User: The target is a DUF6950 domain-containing protein from Comamonadaceae.

Target sequence: MPARLPDWELRLAGLIAQRLPVPFSWGDNDCVLFAADCVAALHGGDPAGAWRGQWHDESTAIRALARQGGLQAAVQAHAAAMGWPEVPPLFAQRGDLVLHRRDGADALAVCTGPALAAPSEGGLLFFGLDHGVVAWRV

Starting binder: DEEIRRAIKIVEAAFKFFARADKEGASEQQLRNAAYFFQFELPNFLNDEVLEDLKKRIEKRLKKSKKPKVRKILEEFLERVEEELARRQ

Computed backbone of the complex, before any changes:
Amino acid sequence: MPARLPDWELRLAGLIAQRLPVPFSWGDNDCVLFAADCVAALHGGDPAGAWRGQWHDESTAIRALARQGGLQAAVQAHAAAMGWPEVPPLFAQRGDLVLHRRDGADALAVCTGPALAAPSEGGLLFFGLDHGVVAWRV
Amino acid sequence: DEEIRRAIKIVEAAFKFFARADKEGASEQQLRNAAYFFQFELPNFLNDEVLEDLKKRIEKRLKKSKKPKVRKILEEFLERVEEELARRQ
Repeated sequence: MPARLPDWELRLAGLIAQRLPVPFSWGDNDCVLFAADCVAALHGGDPAGAWRGQWHDESTAIRALARQGGLQAAVQAHAAAMGWPEVPPLFAQRGDLVLHRRDGADALAVCTGPALAAPSEGGLLFFGLDHGVVAWRV
Repeated sequence: DEEIRRAIKIVEAAFKFFARADKEGASEQQLRNAAYFFQFELPNFLNDEVLEDLKKRIEKRLKKSKKPKVRKILEEFLERVEEELARRQ
């Protein structure tokens, strides 16, 4: 598993600060692409770049993810290819990806340390780890 | 110094949020999310020099800020920054 950049914590904090007011938008700033941007901040390059360009609205996103077996399966397959080990969600650390599930809906979030972050209509939303299903060390 | 330059950009991004919130307003959730990040995460990433600059910027923004909910967040942020500076001494 490739090492994170030496200043990865500042890179992640900078991305989060920039995204605080930015609303959710499919194909640009959604939970998957925000996670991909965070991974890029941690490592440089774009390790989750394959996730980009696959949808532009809700209906195309749902269909694209369904073709991959759902969000969990899609992330799991990519994580396996990249060598990102699974970790229990309550043990997620800053920078880890966490799949969370509420009311039967899956979403991807990034662990900030004490919380998870993901885009929402009103900008970045911060929430607890208690709905996590699986996490990956990235 | 690249690390200091990056840290200053983070502070600048934070204050773009406050300026917009004062001008255009912000939802309750936006205010809560920003309050959380600024108070409980951001100060931990900053060295003493940047943290002192941040304190001055909060004080300056408070002179301009008029919306009560934005002012409350700024005041709590200032308190957190002052506590962190004191802890480091």

Model: All structures and outcomes here are computed predictions about the binding interface, not measurements.

User: What happens on changing binder alanine 13 to proline, glycine 25 to asparagine and glutamate 41 to isoleucine?

Model: The starting binder has no reliable placement, so its contacts are unknown. This mutant far outperforms it in silico and becomes the best design so far. Ile41 rests against target Thr112 and Phe126, while Pro13 and Asn25 make no lasting contact. A nonpolar side chain may suit that patch, though no edit is isolated.

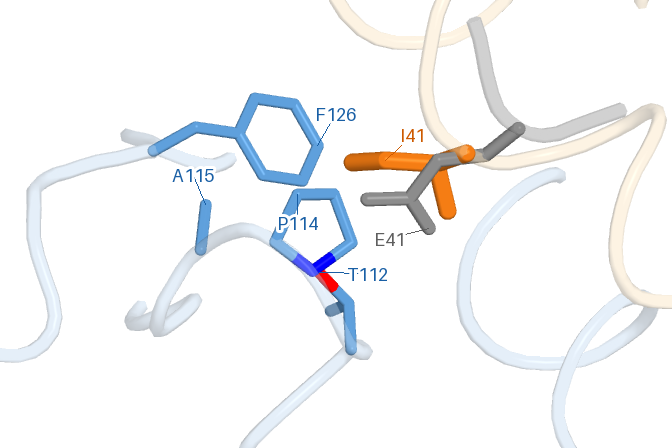
Glutamate 41 (gray) to isoleucine (orange), with target Thr112, Pro114, Ala115 and Phe126 (blue). Each close-up shows one of several predicted models, with close polar atoms joined by dashes; a bond that most other predictions lack is treated as absent in the text.

User: And isoleucine 10 to valine, alanine 34 to methionine and leucine 42 to tyrosine?

Model: Binder Ile10 meets target Leu10 and Gly14, while Ala34 and Leu42 graze target Leu20 and Ala13, respectively. Predicted binding is far weaker, with no dependable placement. The larger methionine or tyrosine may crowd the interface.

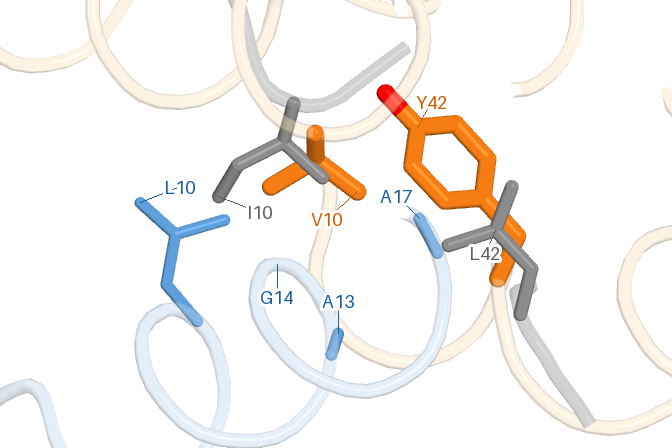
Isoleucine 10 to valine and leucine 42 to tyrosine, near target Leu10 and Ala13.

User: Glutamine 29 to tyrosine, phenylalanine 37 to tryptophan and leucine 42 to isoleucine?

Model: Gln29 skims target Ser120, Gly122 and Leu125, and Leu42 target Ala13. Phe37 nestles among target Ile16, Ala17, Leu20 and Phe126. The mutant greatly underperforms in silico and cannot be placed reliably. Tryptophan may be too bulky for that hydrophobic site.

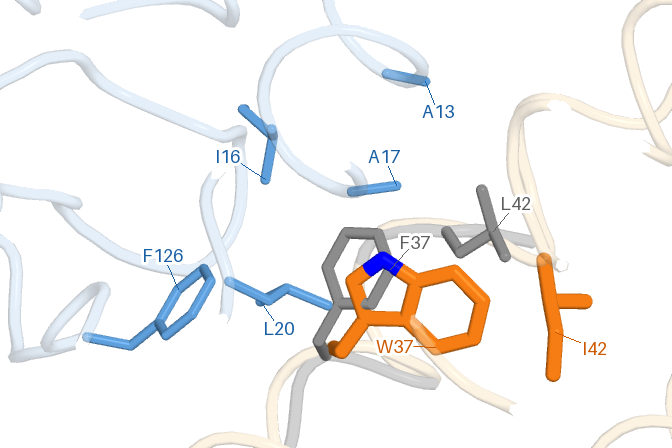
Phenylalanine 37 to tryptophan and leucine 42 to isoleucine, near target Ala13 and Leu20.

User: Glutamine 29 to asparagine, tyrosine 36 to arginine and leucine 46 to lysine?

Model: Gln29 has those light contacts, Tyr36 lies against target Ala115 and Phe126, and Leu46 brushes target Leu10. The edits are predicted to diminish binding sharply, leaving the placement uncertain. Charges may suit these nonpolar neighbors poorly.

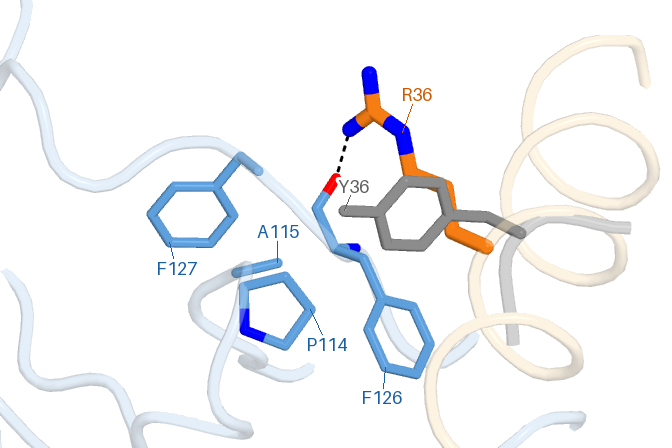
Tyrosine 36 to arginine, near target Ala115 and Phe126.

User: Tyrosine 36 to arginine, phenylalanine 37 to histidine and asparagine 44 to leucine?

Model: Both original rings touch target Phe126, and Asn44 makes a backbone hydrogen bond to target Arg94. This mutant is predicted to bind far more weakly. No trustworthy arrangement emerges, perhaps because polar groups replace both rings.

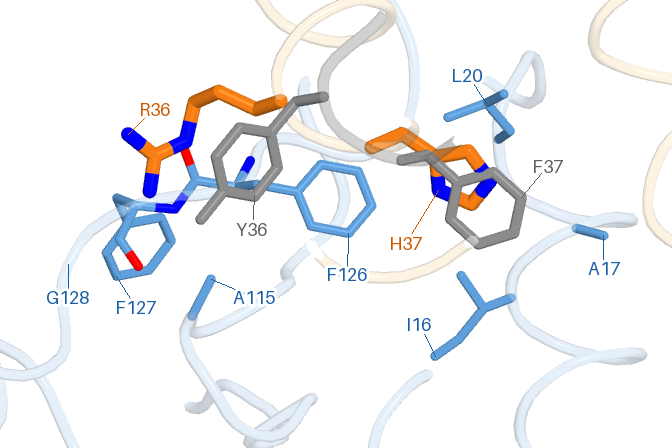
Tyrosine 36 to arginine and phenylalanine 37 to histidine, near target Leu20 and Phe126.

User: Asparagine 33 to glutamine, phenylalanine 45 to leucine and aspartate 48 to isoleucine?

Model: Asn33 hydrogen-bonds to target Leu124's backbone, Phe45 sits against target Glu9, Leu12, Ala13 and Arg94, and Asp48 has no regular partner. In silico, the mutant underperforms badly. Its placement is unresolved, so contacts cannot explain why.

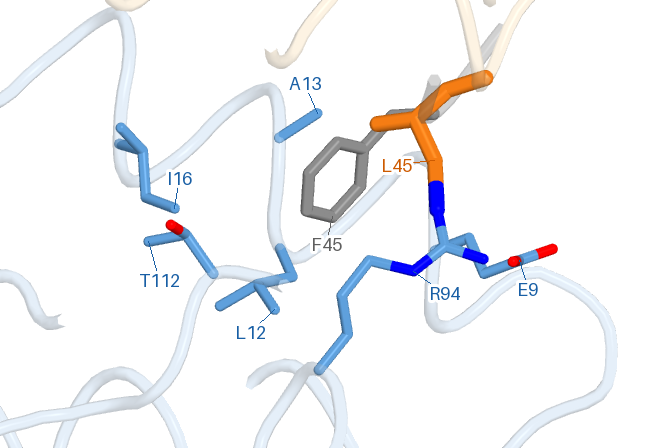
Phenylalanine 45 to leucine, near target Glu9 and Leu12.

User: What about tyrosine 36 to phenylalanine?

Model: Tyr36 touches target Ala115 and Phe126. Predicted binding is essentially unchanged, so tyrosine stays. Phenylalanine keeps both contacts, suggesting the hydroxyl adds little.

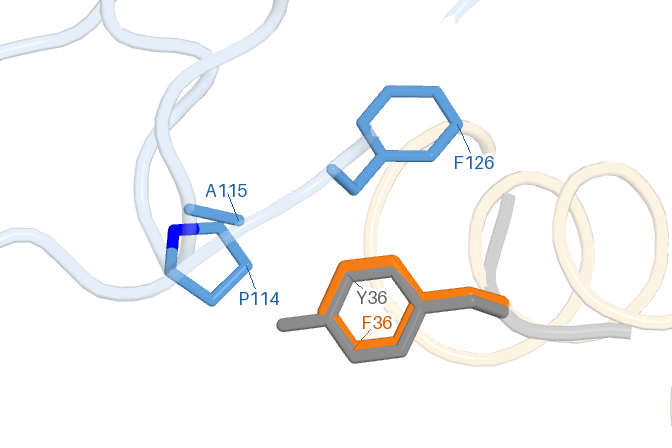
Tyrosine 36 to phenylalanine, near target Ala115 and Phe126.

User: Asparagine 33 to glutamine, phenylalanine 45 to leucine and valine 70 to isoleucine?

Model: Asn33 bonds to target Leu124, Phe45 occupies the site by target Leu12, and Val70 has no lasting contact. The mutant underperforms in silico. Gln33 meets target Leu125 and Phe126, hydrogen-bonding to the latter's backbone, and Ile70 stays unengaged. Leu45 loses target Glu9 and Leu12, which may explain the drop.

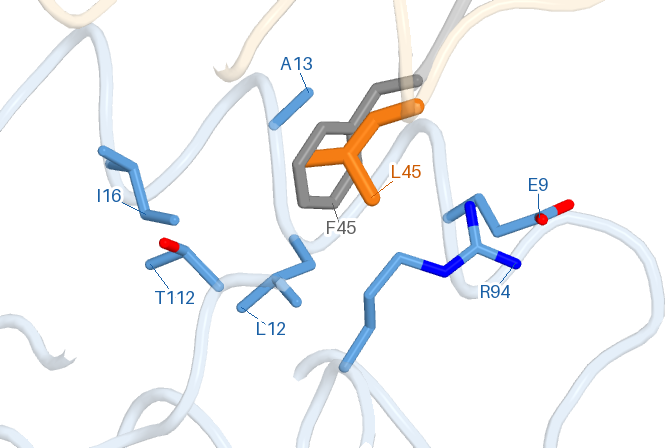
Phenylalanine 45 to leucine, near target Ala13 and Arg94.

User: Asparagine 33 to serine, isoleucine 41 to glutamate and phenylalanine 45 to leucine?

Model: Asn33 and Phe45 start as before, with Ile41 against target Thr112 and Phe126. Binding is predicted to be much weaker. Ser33 keeps the bond to target Leu124, and Glu41 gains a salt bridge with target Arg94 and a hydrogen bond to Thr112. However, Leu45 retains only target Glu9 and Ala13, and binder Asn44 loses its bond. The polar gains apparently cannot offset the losses.

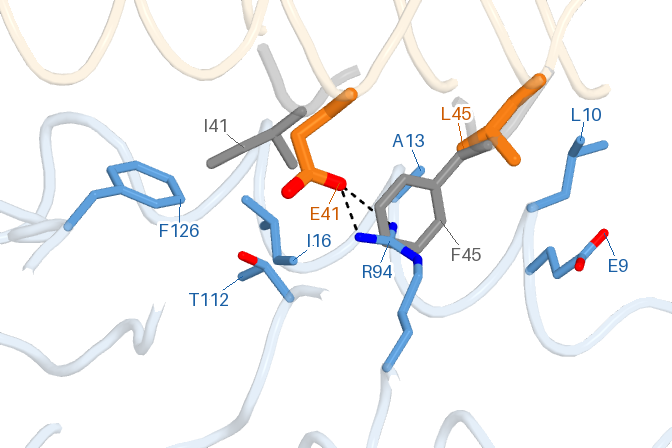
Isoleucine 41 to glutamate and phenylalanine 45 to leucine, near target Arg94 and Thr112.

User: Glutamine 29 to asparagine, asparagine 33 to glutamine and phenylalanine 45 to leucine?

Model: The original residues touch the target around Ser120, Leu124 and Leu12, respectively. The mutant heavily underperforms in silico, with no credible docking. Shortening both residues 29 and 45 may loosen separate parts of the interface.

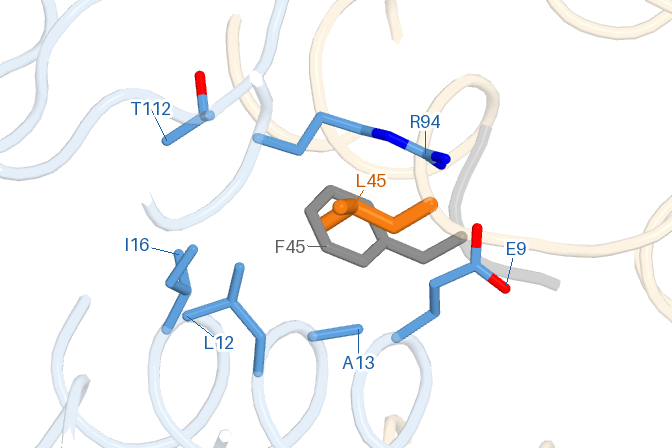
Phenylalanine 45 to leucine, near target Leu12 and Ala13.

User: And phenylalanine 45 to leucine alone?

Model: The ring contacts target Glu9, Leu12, Ala13 and Arg94. Replacing it is predicted to diminish binding greatly. Leucine keeps only Glu9, and binder Asn44 loses its bond to target Arg94. The ring probably fills this site and steadies the neighboring backbone.

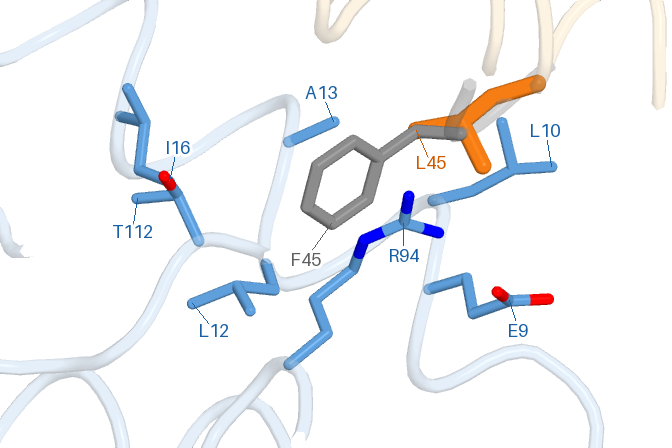
Phenylalanine 45 to leucine, near target Glu9 and Arg94.

User: Glutamine 29 to glycine?

Model: Gln29 lightly contacts target Ser120, Gly122 and Leu125. The mutant is predicted to bind more weakly. Glycine holds none of these contacts, and its flexibility may also destabilize the helix.

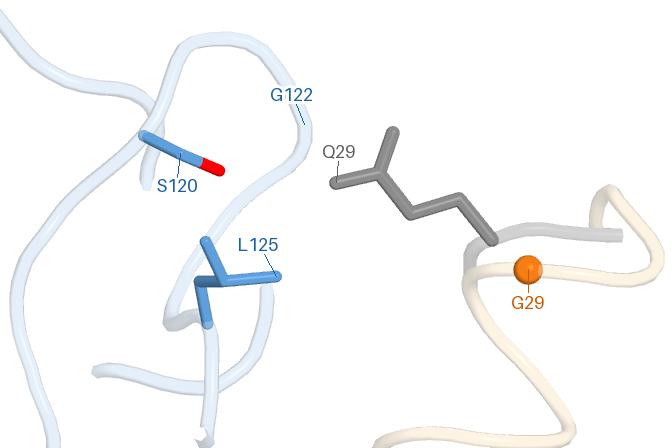
Glutamine 29 to glycine, near target Ser120, Gly122 and Leu125.

User: Leucine 85 to isoleucine?

Model: Leu85, in the binder's fourth helix, has no consistent target contact. The mutant performs about the same in silico and is not kept. Isoleucine also lies away from the target, which likely explains this.

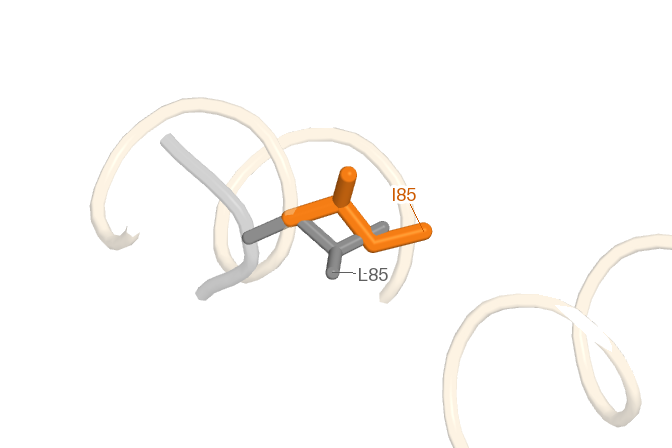
Leucine 85 to isoleucine, with no target residue nearby.

User: Asparagine 33 to glutamine alone?

Model: Asn33 hydrogen-bonds to target Leu124's backbone. The edit is predicted to boost binding greatly, giving the best design so far. Gln33 lies along target Leu125 and Phe126 and bonds to Phe126's backbone, while binder Pro13 gains target Ala17. The extra methylene seems to allow closer packing alongside a hydrogen bond. Earlier mutants with Gln33 all carry Leu45, which probably masks the benefit.

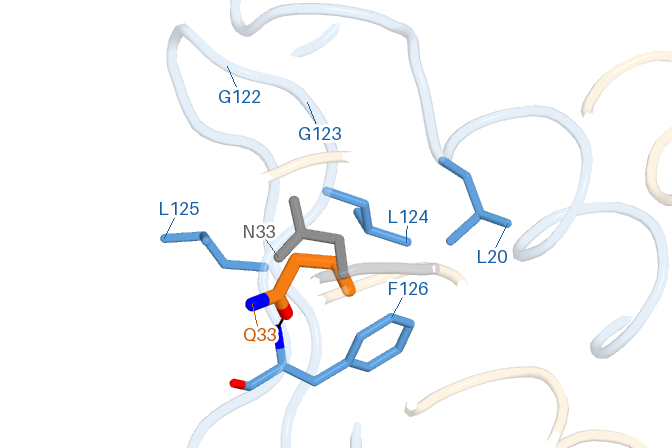
Asparagine 33 to glutamine, near target Leu124, Leu125 and Phe126.

User: Asparagine 44 to glutamine?

Model: Asn44 makes a backbone hydrogen bond to target Arg94. This mutant underperforms in silico. The bond persists, so the contacts leave the loss unexplained.

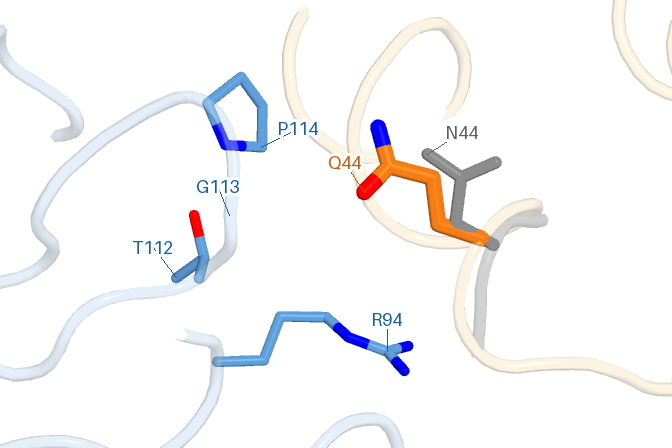
Asparagine 44 to glutamine, near target Arg94 and Thr112.

User: Aspartate 1 to serine, glutamate 2 to arginine and isoleucine 10 to valine?

Model: The first two lack stable contacts, and binder Ile10 now touches target Leu10 and Arg11. The mutant is predicted to bind more tightly and becomes the best design so far. Ser1 and Arg2 remain unengaged, while Val10 meets target Leu10, Ala13 and Gly14. Binder Lys9 replaces Arg6 in a salt bridge with target Asp7 and leans on target Leu10 and Arg11. The smaller valine may let the helix settle differently, but the edits are not separated.

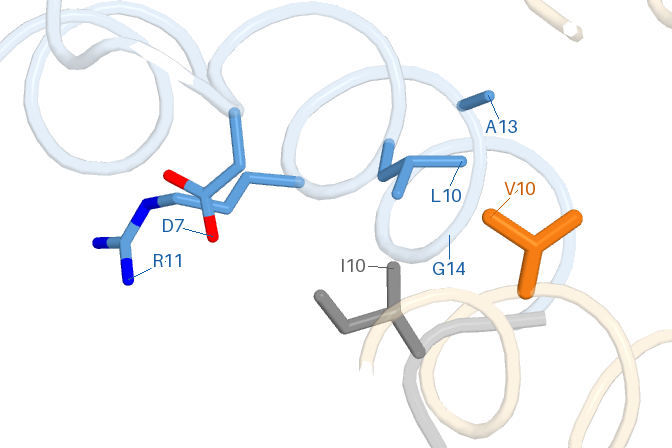
Isoleucine 10 to valine, near target Leu10, Ala13 and Gly14.

User: Glutamine 29 to alanine?

Model: Gln29 now hydrogen-bonds to target Ser120 and rests on Gly122 and Leu125. The edit is predicted to diminish binding. Alanine loses these contacts, and binder Lys9 sits near the like-charged target Arg11. Since helix-friendly alanine and flexible glycine both underperform, glutamine's reach probably matters.

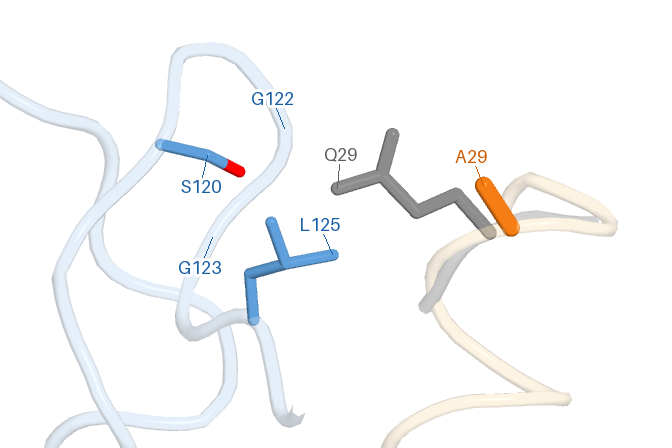
Glutamine 29 to alanine, near target Ser120 and Leu125.

User: Phenylalanine 45 to methionine?

Model: Phe45 still touches target Glu9, Leu12, Ala13 and Arg94. Weaker binding is predicted. Methionine keeps all but Glu9, while binder Lys9 loses its salt bridge and packing. Like leucine, it seems an incomplete substitute for the broad, rigid ring.

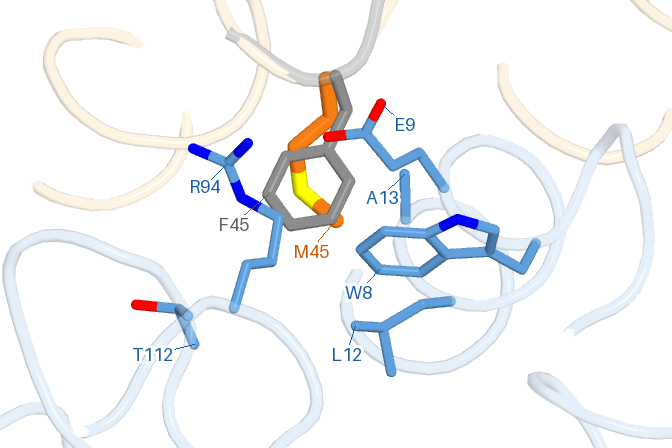
Phenylalanine 45 to methionine, near target Glu9, Leu12 and Arg94.

User: Which design is best overall, and what does this target want?

Model: The best carries Ser1, Arg2, Val10, Pro13, Asn25, Gln33 and Ile41, and far outperforms the start in silico.

Final binder: SREIRRAIKVVEPAFKFFARADKENASEQQLRQAAYFFQFILPNFLNDEVLEDLKKRIEKRLKKSKKPKVRKILEEFLERVEEELARRQ

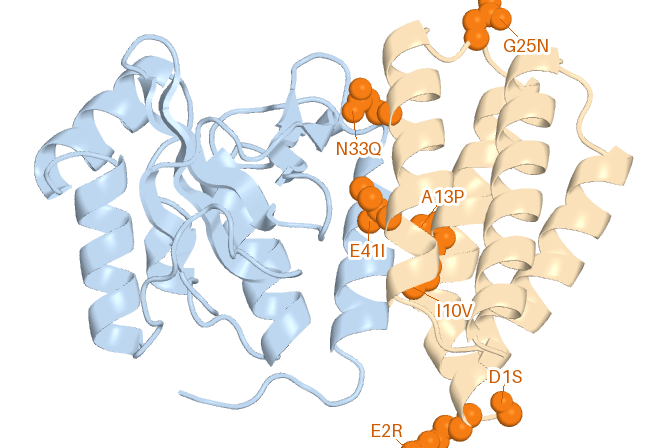
The final complex, with the target pale blue, the binder pale orange and changed side chains as orange spheres.

The predictions favor a hydrophobic face on the binder's second helix: Phe37 against target Ile16, Ala17 and Leu20, Phe45 by target Leu12 and Arg94, and Ile41 and either tyrosine or phenylalanine at 36 beside target Phe126. Glutamines at 29 and 33 supply hydrogen bonds to target Ser120 and the Phe126 backbone, while asparagine is preferred over glutamine at 44. On the first helix, Val10 and Pro13 fit against the target's helix, and Lys9 pairs with target Asp7.

They disfavor leucine or methionine at binder position 45 and very small residues at 29. Charges at 36 or 41 and replacements for Phe37 also look unfavorable, though that evidence comes only from combined edits.